Editing a minibinder against a MarR family regulator

A tryptophan presents its broad, flat ring from a helix of the target, a MarR family transcriptional regulator. Arginines, a glutamate and a histidine share the site, which is met by a helical minibinder of 74 residues. All structures and outcomes here are computed, and none is measured.

Target: MSGDDSQQARWLDDREKHVWLTLREFIWGFPAALDRQAQRDSALSIAEYSVLAALSEAQEHRMRAGDLASELGWQRSRLSHLVGRMEAKGLVERAISCDDGRGQDVALTDAGWSAIRAAAPGHVTFVREAVFDPLTPAEQDALESALTRIRTRIADDGLWAASKAPESCPPDVDPECETGG

Starting binder: SAAVDEIERRLDEVRQAAHGDPRELWRKLQELKSIIEALLAEYEAQGLILSEDFARLESAYDSAKMMMSFLMVP

Co-folded model of the target and the binder:
């Protein structure tokens, strides 16, 4: 083995395997835990919570559907189905985009705003109790450092997806959309 | 529905076996992905894309894809 190891993949040893499997287990299970918490405490799925949270932070509580899908990391068709269900519940509404008249904006309704305000405290409490309370401050610092170093190394290879910031206004604004809808 | 409940249960079983044999886990996830695709198509054909079961199937599909990305690709 020794003479040729530099030309072969270096496989994970037992300790590295355990660290990797621990990370994988967390990534597989944590989103499910978030969804269970959201449903228990607010009757929202985590997907619904995420849409409402994103819209609540957006200018005028609205986003272009494409920007919303991109921010959530979802395909457009999945977002469209979710928005349709949320619209049926009165949580959001669709509008023709003022920017080009072809896309759709998704906007928070008053009921959607009330729902996210009611849900956010429980979500924050869960994150505090599940992620931060079990860790010492030193462990929290180490976690942040480790994840940042890993992300940076992946980004150095060009493999970390760049998130585009949502634009409040496109470069070419359609005056017809702005003036009359 | 009982079919969607079973899919979610099987996904949870895979999550709990995250330290298991990656080829076996891949096979299980691939099977689930195929079953979910068929059900999504069936629900869409019946005009049920706004149903809660369809939402659960979409979520399960994305979970299966994400989980497979952590395993060895055949």

Each mutant is compared with the parent, the best design so far. Edits always refer to the binder.

What does V14→Y, in the first helix, do? Result: Predicted affinity falls. Valine rests against target W28, whereas tyrosine only grazes it, and binder L50 loses target R85. The larger ring seems to fit less well.

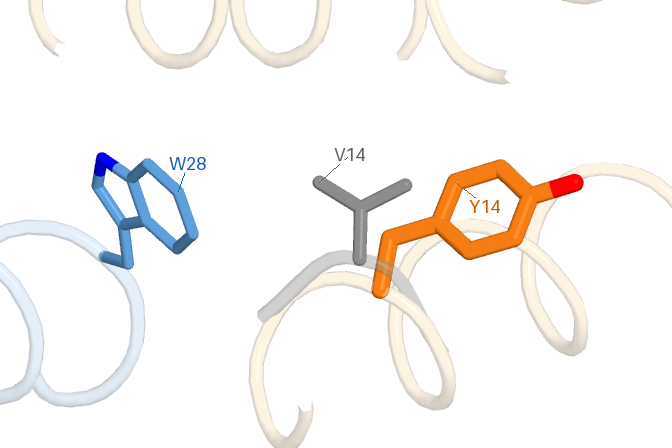
V14→Y beside target W28, with the old side chain gray, the new one orange and target residues blue. Here and below, any dashes link polar atoms that lie close in one sampled model; the text goes by what most predictions agree on, which may be fewer bonds.

How does the neighboring edit R15→Y fare? Result: The calculation disfavors it. Arginine lies against target W28 and hydrogen-bonds to its backbone. Tyrosine touches target W28 and G29 but lacks that bond, a possible cause of the decline. Binder V14 also loses target W28.

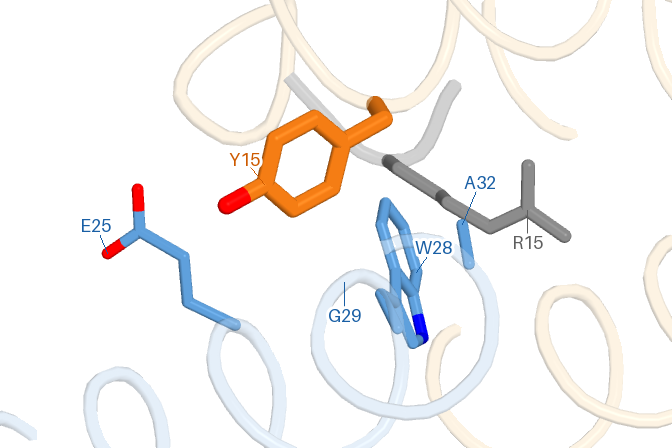
R15→Y with target E25, W28, G29 and A32.

What about A18→V, in the loop after the first helix? Result: Predicted affinity is about unchanged. Both residues sit against target E25 and W28 and bond to target R24 through their own backbone, which needs no particular side chain. Binder H19 loses its hydrogen bond to target E25, at no evident net cost.

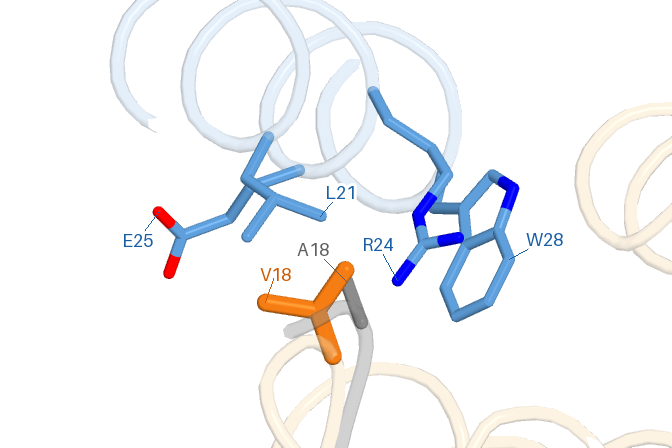
A18→V with target R24, E25 and W28.

How do I49→V and L50→V, in the loop before the third helix, compare with the parent? Result: The score is about level. Position 49 gives up target H81 and R85, and position 50, formerly against target G84 and R85, now only brushes R85. Binder P74 gains target L12, so either the lost contacts matter little or this gain offsets them.

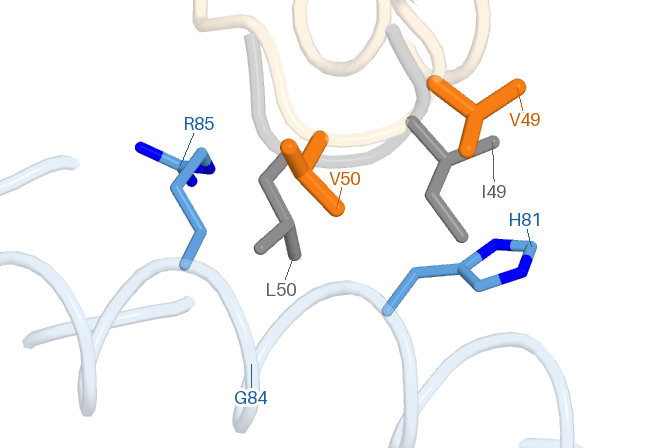
I49→V and L50→V with target H81, G84 and R85.

What follows from V14→W, A18→Y and H19→K together? Result: The mutant underperforms in silico. W14 hardly reaches target W28, and positions 18 and 19 lose their hold around target E25, although the binder's far end gains contacts. The two large rings may push this region away, but no edit can be blamed alone.

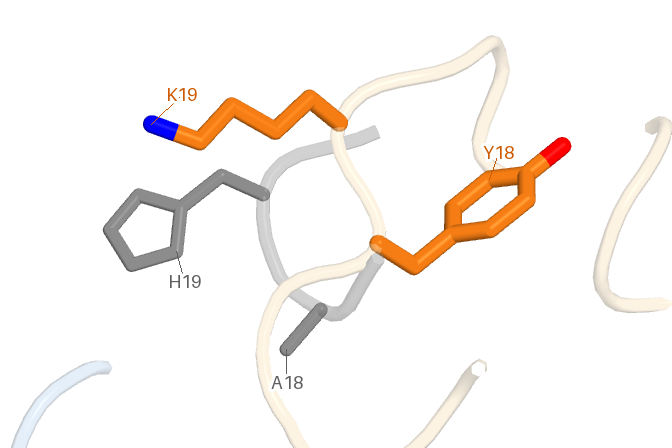
A18→Y and H19→K, with the old binder laid onto the new pose and no target residue near enough to draw.

Now take H19→S with E58→D, the latter in the third helix: what happens? Result: Predicted affinity drops sharply, and the model cannot place the binder reliably. In the parent, H19 hydrogen-bonds to target E25, while E58 bonds to target H81 and forms a salt bridge with target R85. The shorter replacements may fall short of these partners.

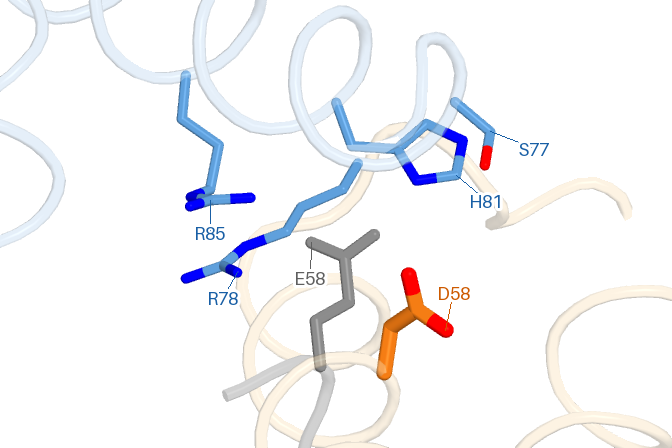
E58→D with target R78, H81 and R85.

What is the effect of L25→Y, in the second helix, with F54→Y, in the third? Result: The pair is far inferior by the score and yields no trustworthy pose. Binder L25 normally meets target W28, and F54 meets target H81. Added bulk or a poorly accommodated hydroxyl could disturb either contact.

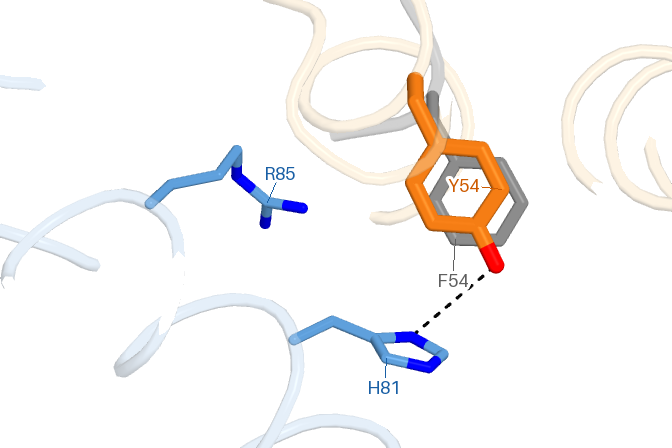
F54→Y with target H81 and R85.

How does the design respond to L50→W, E58→W and F70→W? Result: Predicted affinity decreases, and the pose is uncertain. Parent F70 nestles among target W20, R24, I27 and W28, while L50 and E58 both meet target R85. Crowding or the loss of the glutamate's charge could be responsible.

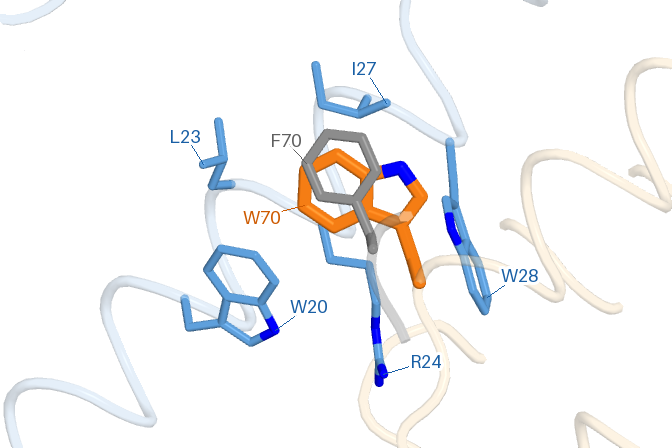
F70→W with target W20, R24, I27 and W28.

What does H19→R do on its own? Result: Predicted affinity rises, and this mutant becomes the parent. Like histidine, arginine lies against target L21 and E25. It also turns the hydrogen bond with E25 into a salt bridge and bonds to target T22, so its reach and positive tip probably both help. Charge is no guarantee, since lysine made no lasting contact in the earlier triple mutant.

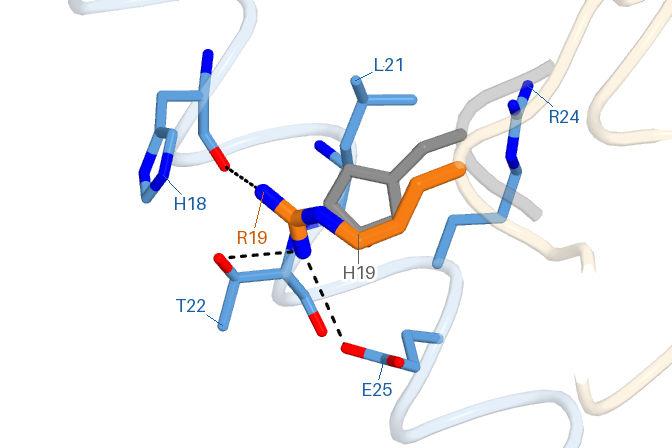
H19→R with target L21, T22 and E25.

And R19→E at the same position? Result: This mutant is inferior by the score. The salt bridge to target E25 and the bond to target T22 vanish, leaving only glancing contact with target L21 and R24. Repulsion between the two glutamates is a likely reason. Binder L25 also slips off target W28.

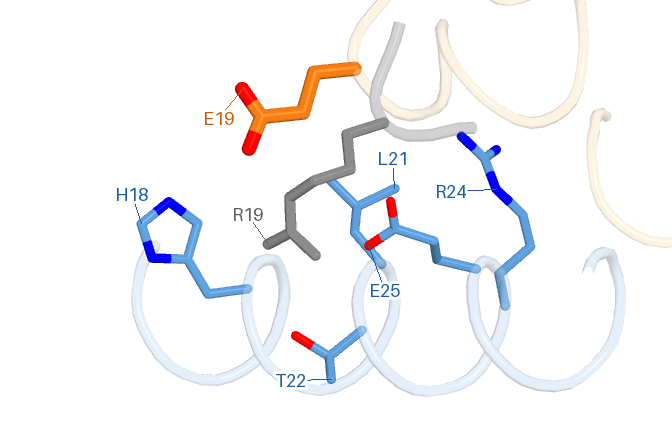
R19→E with target L21, T22, R24 and E25.

What comes of M67→P, late in the third helix? Result: The calculation strongly disfavors it and finds no dependable pose. Methionine supplies a flexible, nonpolar contact with target W28. Proline is shorter and cannot donate a backbone hydrogen bond, so it probably distorts the helix as well.

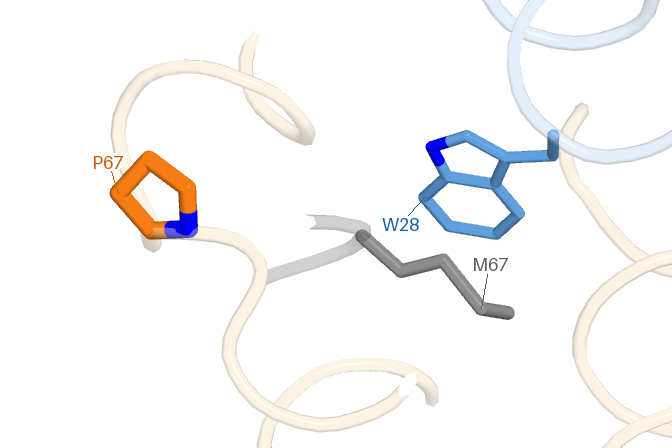
M67→P laid onto the parent's pose, beside target W28.

How does I49→V fare when paired with F70→M? Result: The mutant outperforms the parent in silico, and both edits are kept. Methionine retains the ring's contacts with target W20, R24 and I27, gives up W28, and adds a backbone bond to R24. Position 49 trades its backbone bond to target R85 for contact with H81. A flexible chain may settle better at position 70, but neither edit is tested alone.

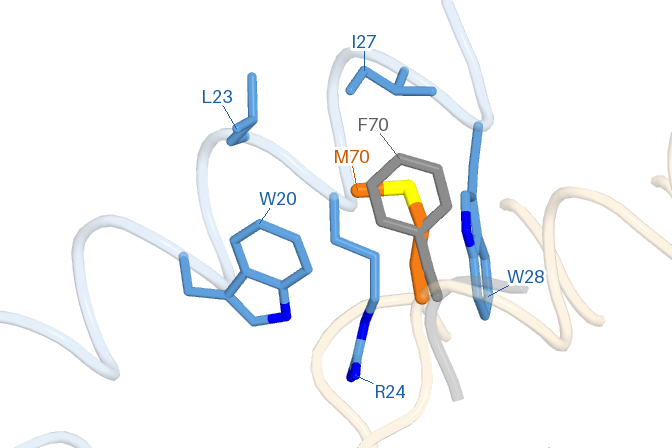
F70→M with target W20, R24, I27 and W28.

What do L50→F and L71→A, both in loops, bring? Result: Predicted affinity decreases. Phenylalanine keeps target H81 but loses G84 and R85, and binder A55 leaves R85 too. Alanine still touches target W28 but swaps leucine's packing against target R24 for a backbone bond. Poorer packing at either place could account for this.

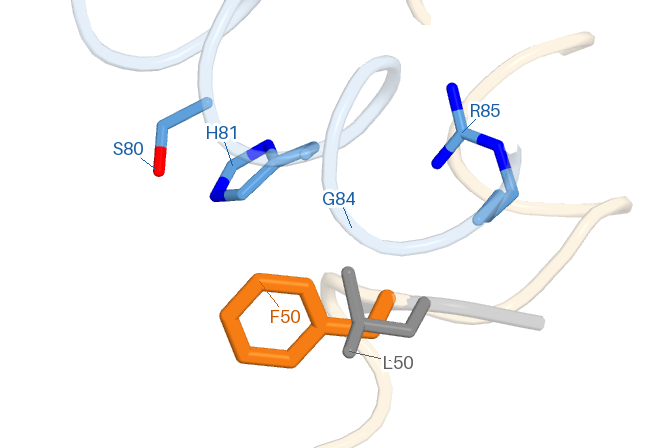
L50→F with target H81, G84 and R85.

What happens with R15→F, V49→L and E58→S? Result: The mutant underperforms badly in silico, with no credible placement. Phenylalanine cannot copy arginine's bond to the backbone of target W28, and serine may not reach target H81 and R78 as glutamate does. The effect of leucine, replacing a valine against H81, cannot be separated from these.

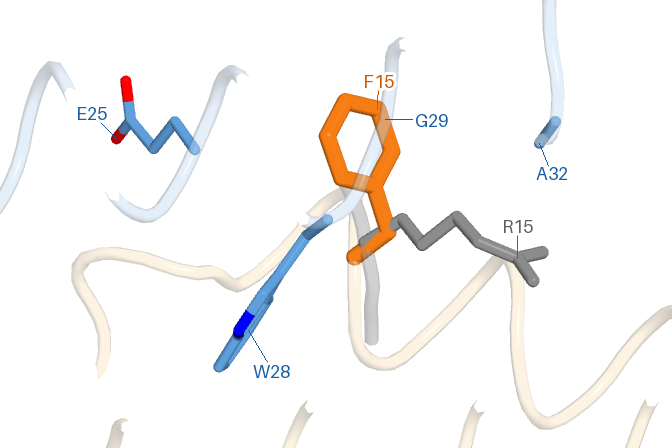
R15→F with target W28, G29 and A32.

How do Q16→A, P22→D and S59→D, one in each helix, fare? Result: The calculation favors this mutant, and all three edits carry forward. D22 forms a salt bridge with target R24, where proline had no stable contact, and D59 forms one with target R78, which serine merely skimmed. Binder G20 gains a backbone bond to R24, while position 16 has no lasting contact before or after. Charge pairing plausibly explains the gain, though its shares are unknown.

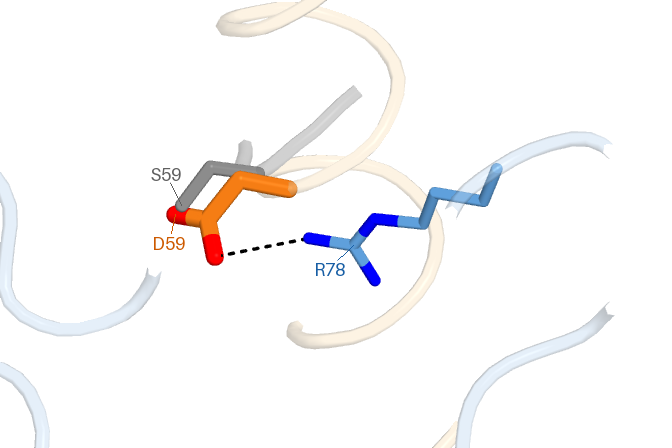
S59→D with target R78.

What is the outcome of L29→K, D59→P and L71→W? Result: Predicted affinity falls steeply, and no reliable pose emerges. Proline removes the acid that pairs with target R78 and may kink the third helix. Lysine brings charge to a position that grazes target W28, and tryptophan may crowd the space leucine fills against target R24 and W28.

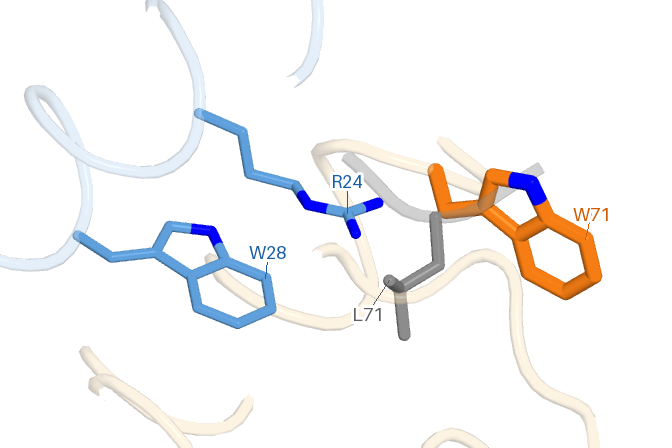
L71→W laid onto the parent's pose, beside target R24 and W28.

The best design carries Q16→A, H19→R, P22→D, I49→V, S59→D and F70→M. It is far superior to the start by the score, and its interface is predicted with confidence.

Final binder: SAAVDEIERRLDEVRAAARGDDRELWRKLQELKSIIEALLAEYEAQGLVLSEDFARLEDAYDSAKMMMSMLMVP

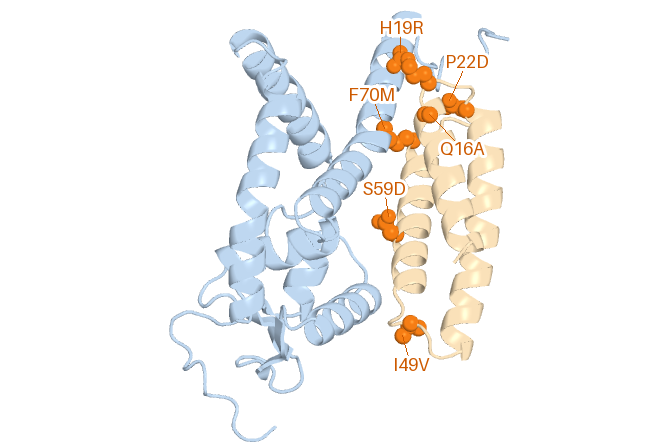
The final complex, with the target pale blue, the binder pale orange and side chains that differ from the start as orange spheres.

The predictions favor surrounding target W28 with small or aliphatic side chains: binder V14, A18, L25, M66, M67 and L71, with valine also tolerated at 18. Binder R15 adds a bond to that tryptophan's backbone. Methionine at 70 fits against target W20, R24 and I27, while binder V49, L50 and F54 cover target H81.

Around these nonpolar contacts, the predictions favor complementary charge. Arginine at 19 pairs with target E25, the clearest gain from a single edit. Aspartates at 12 and 22 meet target R36 and R24, those at 59 and 62 meet target R78, and glutamate at 58 bonds to target H81.

The calculations disfavor tyrosine at 14 or 15, glutamate at 19 and proline at 67. Mutants with several edits also suggest avoiding new or larger aromatic rings elsewhere in the interface, a shorter side chain at 58, and proline at 59.